# Fitting an antibody to a DUF4879 protein

The surface this antibody covers is a stretch of β-strands rich in aromatic and aliphatic side chains, bordered by loops carrying several acidic residues. It belongs to a DUF4879 domain-containing protein from Bacillales.

Target sequence: MSTFGPAPPLSFLSVYAAYSEKHPDFEYFDEFQFRSAADHGGAYMHVVTAEIGYGHLRQATMEGTRLQSIHSQHIDLTGDNIIDGWFYWWDASGFEEGQFQFQNRSTNHPWNLMSDFIFIQ

Starting antibody Fv: VH: QVQLVQSGAEVKKPGASVKVSCKASGYRFRLSNMQWVRQAPGQGLEWMGEIIPLYGKAEYTENFKDRVTMTRDTSTSTVYMELSSLRSEDTAVYYCARTNILDYDSDAFDVWGQGTLVTVSS VL: DIQMTQSPSSLSASVGDRVTITCGASENIDKYLNWYQQKPGKAPKLLIYGADNLEDGVPSRFSGSGSGTDFTLTISSLQPEDFATYYCQNKYKSTYTFGQGTKVEIK

Folding the sequences together gives this model.
């Protein structure tokens, strides 16, 4: 399996970006941003989350409704072909606005839970 | 939106050092690698190196590895590039730029700072 | 390291002309090729990523093509604001390399 020992725990987790019919270009979220700056909504809305490290209980909700992941992308910040983490796309279509929440729990010791949120308007 | 704002122009004497800052806003600072590129007057673009803000790890080109240090401060979303033992040929505009990690393996520099002119004169 | 060679080094063209700039790589780089525009006194601006993807906000008169070692940037109908220097760029084995640039002047 891995030549580098046990998979590292989650060390970073965030709500990263969103886009929708009303705002089709990515809106990237700043550090400490609690509300989207752009107006979102329309026929589709997608929220992108980022996590560094390995987790196995990821969950995204919009206004308390559990969302499905529709796409993922590896993160390799060091360029060594070892996956650092993942981006996930979450399908929030059907919402014009709401509280987006994301969490995950590390696969290995110390089994930490990490979470983030943003209000998408 | 996504912005990179650099420190102001510097005038230095040969043998001195310069430290240029690049403050990021509008995105998750720690997840995008930051590049430094310089451009001497009338010349093309020359890549100097990159820093990974999440890890604080930097890589430099062979031409600069002995004279450049790149650091970051996650509390202010700022990267720094320090070039030591300045020579007249180091006169250039120095740019920071971020790598867009949501691109399909292109590693494009999608946002650039405004540039910092460093003039080295005796 | 990889060599990125642009052609031509400079050109003059009239408003409305179709302009073609080429970039050759010394190794196969698949589609890992980006194009930037730089106006005098300004930072470079991303135009095309991954050989043929138009960056958001870039006018549709710009297009890119190619894969492997031969790449082309095309401006279908040159406008006065397209007077600039254009650079291709690629990452190969952890090193970023820019082409030497192509200066486009309007006559």
């Amino acid at each position: 399996m891995s030549t580098f020992g046990p998979a590292p725990p989650l060390s970073f987790l965030s709500v990263y970006a969103a886009y929708s019919e009303k705002h089709p270009d990515f809106e990237y979220f700043d550090e400490f941003q609690f509300r989207s700056a752009a107006d979102h909504g329309g026929a589709y809305m997608h929220v992108v989350t980022a996590e560094i490290g390995y987790g196995h209980l990821r969950q995204a909700t919009m206004e308390g409704t559990r969302l499905q992941s529709i796409h993922s992308q590896h993160i390799d910040l060091t360029g060594d072909n070892i996956i650092d983490g993942w981006f996930y796309w979450w399908d929030a279509s059907g919402f014009e606005e709401g509280q987006f929440q994301f969490q995950n729990r590390s696969t290995n010791h110390p089994w930490n839970l990490m979470s983030d949120f943003i209000f998408i308007q | 939106q996504v912005q990179l704002v650099q420190s102001g122009a510097e005038v230095k004497k040969p043998g001195a050092s310069v430290k240029v800052s690049c403050k990021a806003s509008g995105y998750r600072f720690r997840l995008s690698n930051m590049q430094w590129v310089r451009q001497a007057p009338g010349q093309g673009l020359e890549w100097m190196g990159e820093i990974i803000p999440l890890y604080g790890k930097a890589e430099y080109t062979e031409n600069f590895k002995d004279r450049v240090t790149m650091t970051r401060d996650t509390s202010t979303s700022t990267v720094y590039m320090e070039l030591s033992s300045l020579r007249s040929e180091d006169t250039a505009v120095y740019y920071c730029a971020r790598t867009n990690i949501l691109d399909y393996d292109s590693d494009a520099f999608d946002v650039w700072g405004q540039g910092t002119l460093v003039t080295v004169s005796s | 390291d990889i060599q990125m060679t642009q052609s031509p080094s400079s050109l003059s063209a009239s408003v409305g002309d179709r302009v073609t700039i080429t970039c050759g790589a010394s190794e196969n780089i698949d589609k890992y090729l980006n194009w930037y525009q730089q106006k005098p006194g300004k930072a470079p601006k991303l135009l095309i990523y991954g050989a043929d993807n138009l960056e958001d906000g870039v006018p549709s008169r710009f297009s890119g093509s190619g894969s492997g070692t031969d790449f082309t940037l095309t401006i279908s109908s040159l406008q006065p604001e397209d007077f600039a220097t254009y650079y291709c760029q690629n990452k190969y084995k952890s090193t970023y390399t820019f082409g030497q640039g192509t200066k486009v002047e309007i006559k």

All structures and binding outcomes here come from computational prediction, and none from an assay. Antibody residues are marked VH or VL and numbered sequentially along each chain. Each mutant is compared with its parent, the best design so far.

## VH Gly26His/Phe29His

What happens when histidines replace Gly26 and Phe29 in CDR-H1? The pair is predicted to weaken binding, and the parent stays.

In the parent, the backbones of VH Gly26 and Phe29 hydrogen-bond to target Asp30 and Glu31, respectively. Both bonds disappear: VH His26 rests against target Asp30, while VH His29 only grazes target Tyr16. The loop probably sits differently, though either mutation could be responsible.

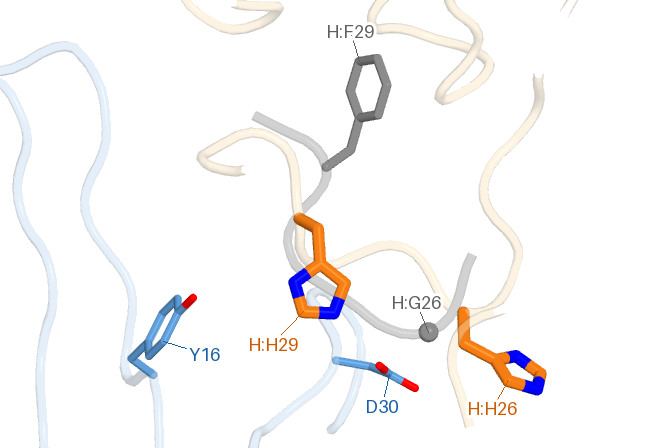
VH Gly26His/Phe29His near target Tyr16 and Asp30, with the parent overlaid on the new pose, old side chains gray, new ones orange and target residues blue. Each close-up shows one of several predicted models, with close polar atoms joined by dashes; the discussion ignores those that don't recur across predictions.

## VH Arg98His/VL Asp56Tyr

How does the antibody fare with histidine for Arg98 in CDR-H3 and tyrosine for Asp56 in CDR-L2? The combination is predicted to be neutral and is not kept.

VH Arg98 only brushes target Tyr28, and histidine finds no lasting contact. VL Tyr56 lies against target Asp25 as the aspartate does, removing a close pairing of negative charges without evident net benefit.

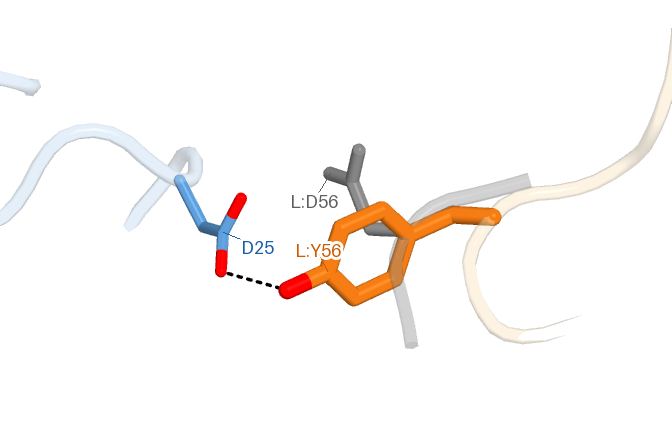
VL Asp56Tyr beside target Asp25.

## VH Arg28Ile/Arg30Leu

What if two CDR-H1 arginines become isoleucine and leucine? This mutant is a better predicted binder and becomes the parent.

VH Arg28 lies along target Ser14, Tyr16, Phe29 and Asp30, hydrogen-bonds to the target backbone and forms a salt bridge with target Asp116. Isoleucine gives up the side-chain bonds and settles against target Phe12, Tyr16, Asp30 and Glu31. VH Leu30 keeps its predecessor's contact with target Phe12. Nonpolar side chains may suit this aromatic patch better, but the credit belongs to the pair.

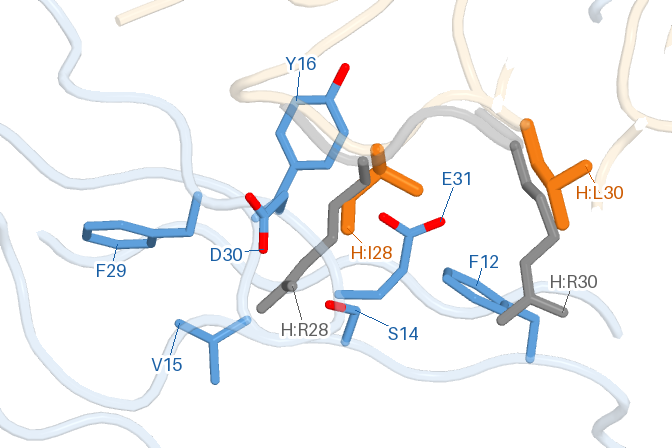
VH Arg28Ile/Arg30Leu with target Phe12, Ser14, Val15, Tyr16, Phe29, Asp30 and Glu31.

## VH Ile101Thr

Does it matter whether CDR-H3 carries isoleucine or threonine at 101? Threonine is predicted to strengthen binding and is carried forward.

Both residues touch target Phe87 and hydrogen-bond through their backbone to target Gln73, but threonine loses a contact with target Leu77. It preserves the β-branched shape with less nonpolar surface. The contacts alone do not explain the gain.

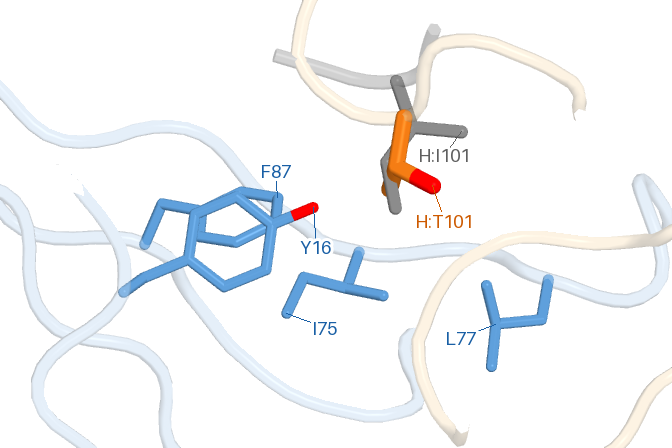
VH Ile101Thr among target Tyr16, Ile75, Leu77 and Phe87.

## VH Leu31Asp

What does aspartate do in place of Leu31 in CDR-H1? It is predicted to diminish binding sharply, so leucine stays.

VH Leu31 nestles against target Phe12, Tyr16 and Ile52. The mutant cannot be placed reliably on the target, leaving its contacts unknown. A likely reason is the cost of stripping water from a carboxylate to bury it among nonpolar groups.

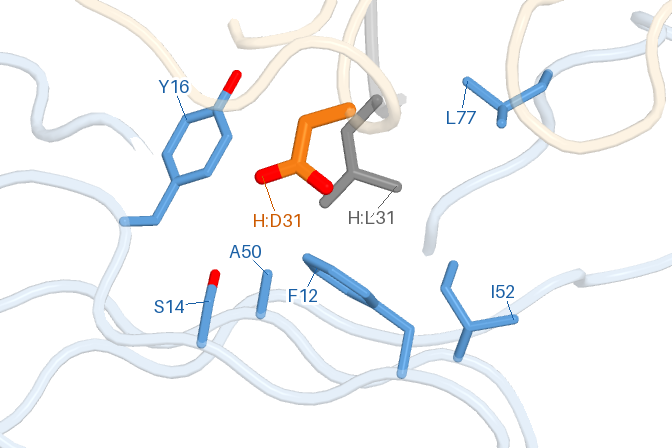
VH Leu31Asp overlaid on the parent's pose, near target Phe12, Ser14, Tyr16, Ala50, Ile52 and Leu77.

## VH Tyr104Arg

And arginine in place of Tyr104 in CDR-H3? The mutation is predicted to boost binding and joins the parent.

The tyrosine leans on target Gln73, which arginine hardly reaches. Elsewhere, VH Asn100 gains a hydrogen bond to target Tyr28, VH Asp103 meets target Phe26, and VH Ile28 meets target Ser14. Meanwhile, VH Thr101 leaves target Phe87, and VH Leu102 loses a backbone bond to target Gln73. The benefit may therefore be indirect, arising as the loop resettles.

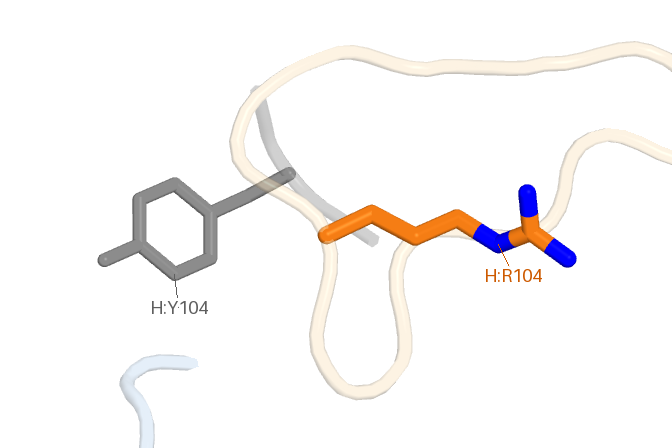
VH Tyr104Arg with the parent overlaid on the new pose and no target residue near enough to draw.

## VH Tyr27Arg

How does the same exchange play out at Tyr27 in CDR-H1? The mutant is a much poorer predicted binder and is set aside.

VH Tyr27 only skims target Tyr28, Phe29 and Asp30. Arginine presses against target Tyr16 and Tyr28, while VH Asp103 loses target Phe26. Since closer contact here does not help, the aromatic ring may matter mainly for shaping its own loop.

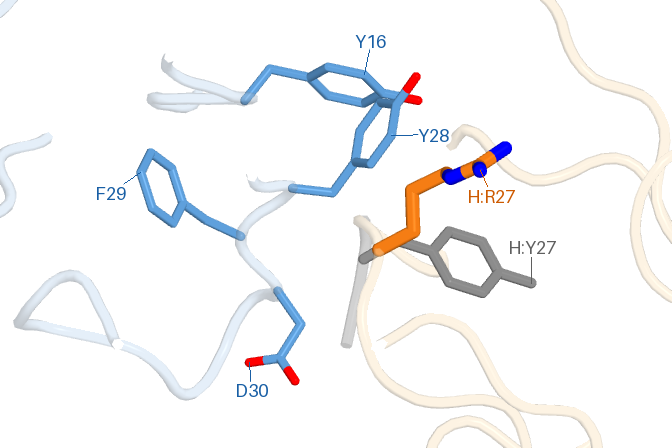
VH Tyr27Arg with target Tyr16, Tyr28, Phe29 and Asp30.

## VH Asn100Phe

What follows when Asn100 in CDR-H3 becomes phenylalanine? Predicted binding weakens greatly, and asparagine is retained.

The ring contacts target Tyr16 and Tyr28 but cannot make asparagine's hydrogen bond to the latter. VH Leu102 also loses target Tyr28, and VH Ile28 loses both target Ser14 and its backbone bond to target Phe29. The added bulk seems to displace its neighbors.

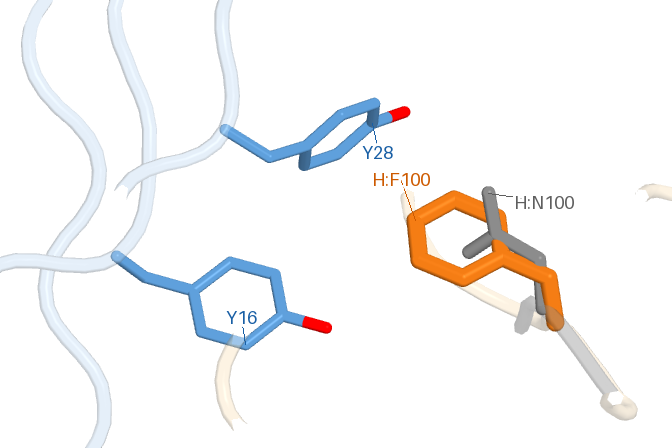
VH Asn100Phe beside target Tyr16 and Tyr28.

## VL Asp56Ser

What difference does serine make at Asp56 in CDR-L2? Predicted binding is essentially unchanged, and the parent stands.

Serine replaces the like-charge encounter with target Asp25 by a hydrogen bond. That looks favorable, yet neither this mutant nor the earlier one containing VL Tyr56 gains anything, which suggests that the repulsion costs little.

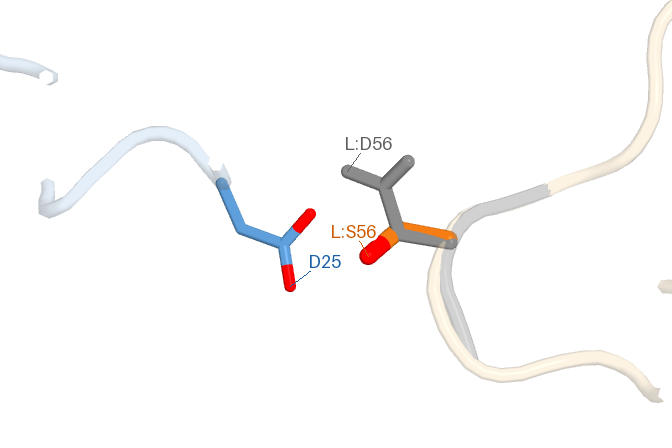
VL Asp56Ser beside target Asp25.

## VH Asn33His/Leu102Met

What about histidine at 33 in CDR-H1 together with methionine at 102 in CDR-H3? The pair is predicted to be strongly deleterious and is dropped.

VH His33 preserves asparagine's hydrogen bond to the backbone of target Leu77. VH Met102 touches the same aromatic cluster as leucine: target Tyr16, Phe26, Tyr28, Phe87 and Trp89. Some neighbors gain contacts, but VH Thr101 loses its backbone bond to target Gln73, and VH Asp103 leaves target Phe26. These shifts do not clearly explain so large a decline or single out either mutation.

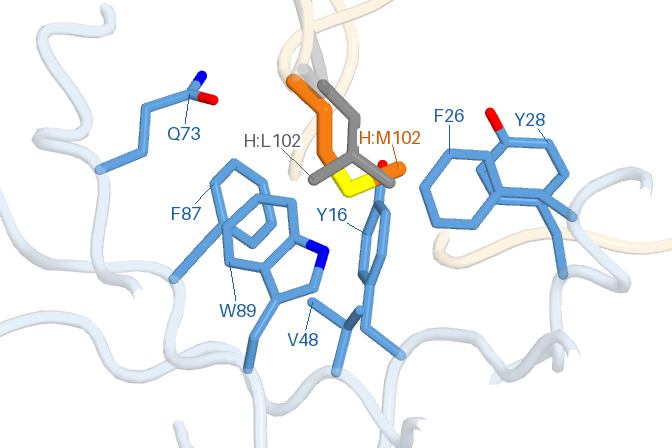
VH Leu102Met among target Tyr16, Phe26, Tyr28, Val48, Gln73, Phe87 and Trp89.

## VH Gly26Lys/Leu102Tyr

How do lysine at 26 in CDR-H1 and tyrosine at 102 in CDR-H3 compare with the parent? Together they are predicted to weaken binding substantially, and neither is kept.

VH Lys26 stays at the fringe of the interface, like glycine. VH Tyr102 retains target Tyr16 and Phe87 but loses target Phe26, Tyr28 and Trp89, and the bond from VH Asn100 to target Tyr28 goes too. Tyrosine plausibly fits the cluster poorly, although lysine may contribute.

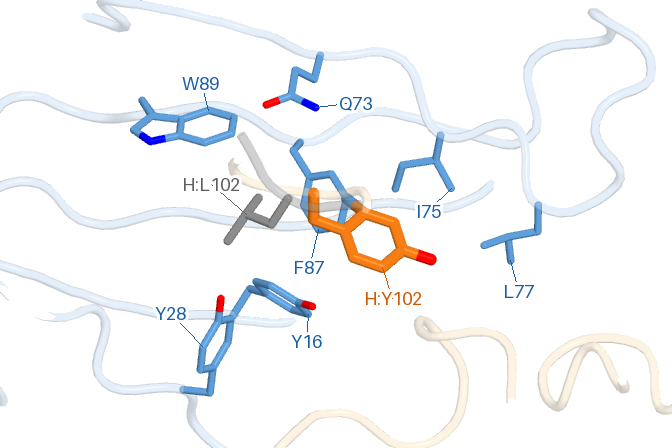
VH Leu102Tyr with target Tyr16, Tyr28, Gln73, Ile75, Leu77, Phe87 and Trp89.

## VH Ile52Arg

What is the effect of arginine at Ile52 in CDR-H2? It makes a far poorer predicted binder, so isoleucine remains.

Both side chains lie against target Leu77 and Thr78. Arginine adds a hydrogen bond to the backbone of target Leu77, but VH Asn33 loses its own bond there, and VH Tyr55 loses its bond and packing with target Asp84. The long, charged side chain appears to disrupt an existing network.

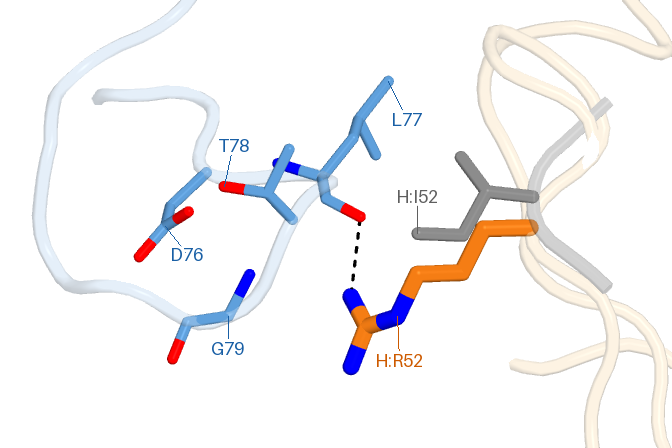
VH Ile52Arg beside target Asp76, Leu77, Thr78 and Gly79.

## VH Ile28Thr/Leu102Pro

Where does threonine at 28 in CDR-H1, combined with proline at 102 in CDR-H3, leave the design? Predicted binding is greatly diminished, and the parent stays.

VH Thr28 adds a hydrogen bond to the backbone of target Phe29 but loses target Ser14 and Asp30. VH Pro102 touches target Leu77 and bonds through its backbone to target Gln73, yet keeps only Phe87 of the target's aromatic cluster. Proline's short, rigid ring may leave that site underfilled, though its effect cannot be separated from threonine's.

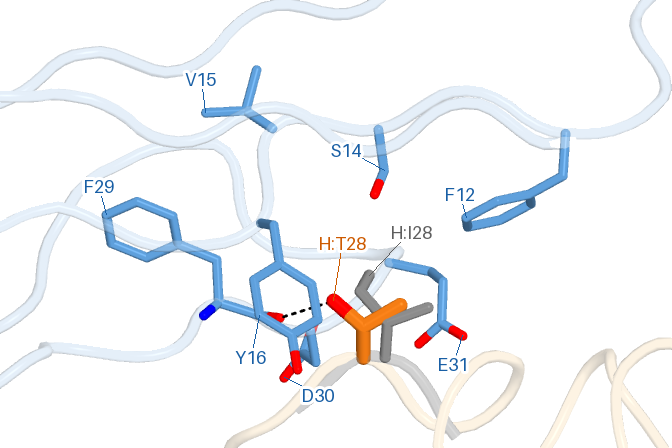
VH Ile28Thr with target Phe12, Ser14, Val15, Tyr16, Phe29, Asp30 and Glu31.

## VL Thr95Tyr

What does tyrosine bring in place of Thr95 in CDR-L3? The mutation is predicted to be neutral and is not adopted.

Neither residue makes persistent contact with the target, which probably explains why the extra bulk matters so little.

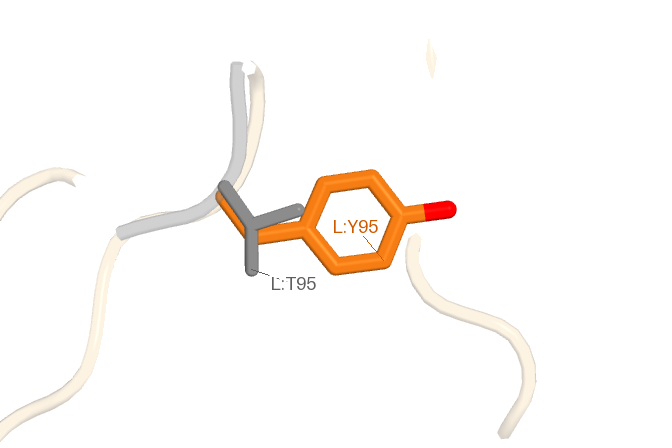
VL Thr95Tyr, with no target residue close enough to draw.

## VH Tyr27Phe

What happens when Tyr27 in CDR-H1 becomes phenylalanine? Predicted binding stays about level, and the parent keeps tyrosine.

Phenylalanine skims the same target loop, now including Glu31. VH Leu30 gains a backbone bond to that glutamate and VH Tyr55 meets target Leu77, without net benefit. Set beside VH Tyr27Arg, this suggests that the ring matters and the hydroxyl is dispensable.

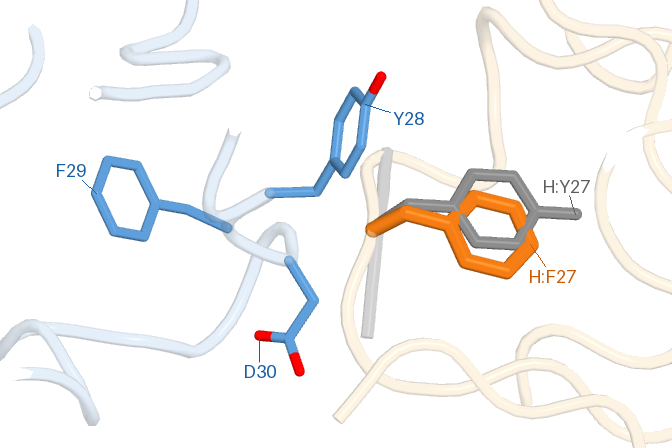
VH Tyr27Phe near target Tyr28, Phe29 and Asp30.

## The resulting antibody and its target

The best design carries VH Arg28Ile/Arg30Leu/Ile101Thr/Tyr104Arg. It is a far better predicted binder than the starting antibody, with a confidently modelled interface.

Final sequence: VH: QVQLVQSGAEVKKPGASVKVSCKASGYIFLLSNMQWVRQAPGQGLEWMGEIIPLYGKAEYTENFKDRVTMTRDTSTSTVYMELSSLRSEDTAVYYCARTNTLDRDSDAFDVWGQGTLVTVSS VL: DIQMTQSPSSLSASVGDRVTITCGASENIDKYLNWYQQKPGKAPKLLIYGADNLEDGVPSRFSGSGSGTDFTLTISSLQPEDFATYYCQNKYKSTYTFGQGTKVEIK

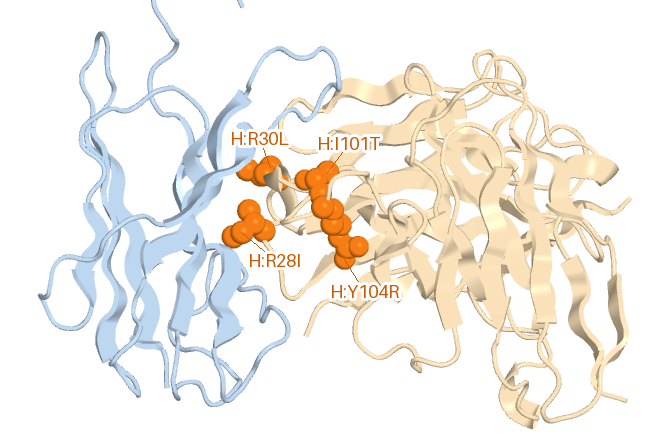
The whole final complex, with the target pale blue, the antibody pale orange and the side chains that differ from the start as orange spheres.

So what does this target want? The predictions favor aliphatic side chains against its aromatic surface, supplied by VH. In CDR-H1, that means isoleucine at 28 with leucine at 30, and leucine at 31 against target Phe12, Tyr16 and Ile52. In CDR-H3, VH Leu102 spans target Tyr16, Phe26, Tyr28, Phe87 and Trp89. Every mutant replacing it fares much worse, though each carries a second mutation.

Around this core, the predictions favor compact polar residues: VH Asn100 bonding to target Tyr28, VH Thr101 holding target Gln73 through its backbone, and VH Asn33 bonding to the backbone of target Leu77. Nearby, VH Ile52 covers target Leu77 and Thr78, while VH Tyr55 bonds to target Asp84. An aromatic ring at VH 27 and arginine at VH 104 are preferred despite little direct contact, whereas VL 56 and 95 seem tolerant.

The changes to avoid, on these predictions, are a carboxylate at VH 31, arginine at VH 27 or 52, and a bulky ring at VH 100. A new contact tends not to pay when it costs neighboring residues theirs.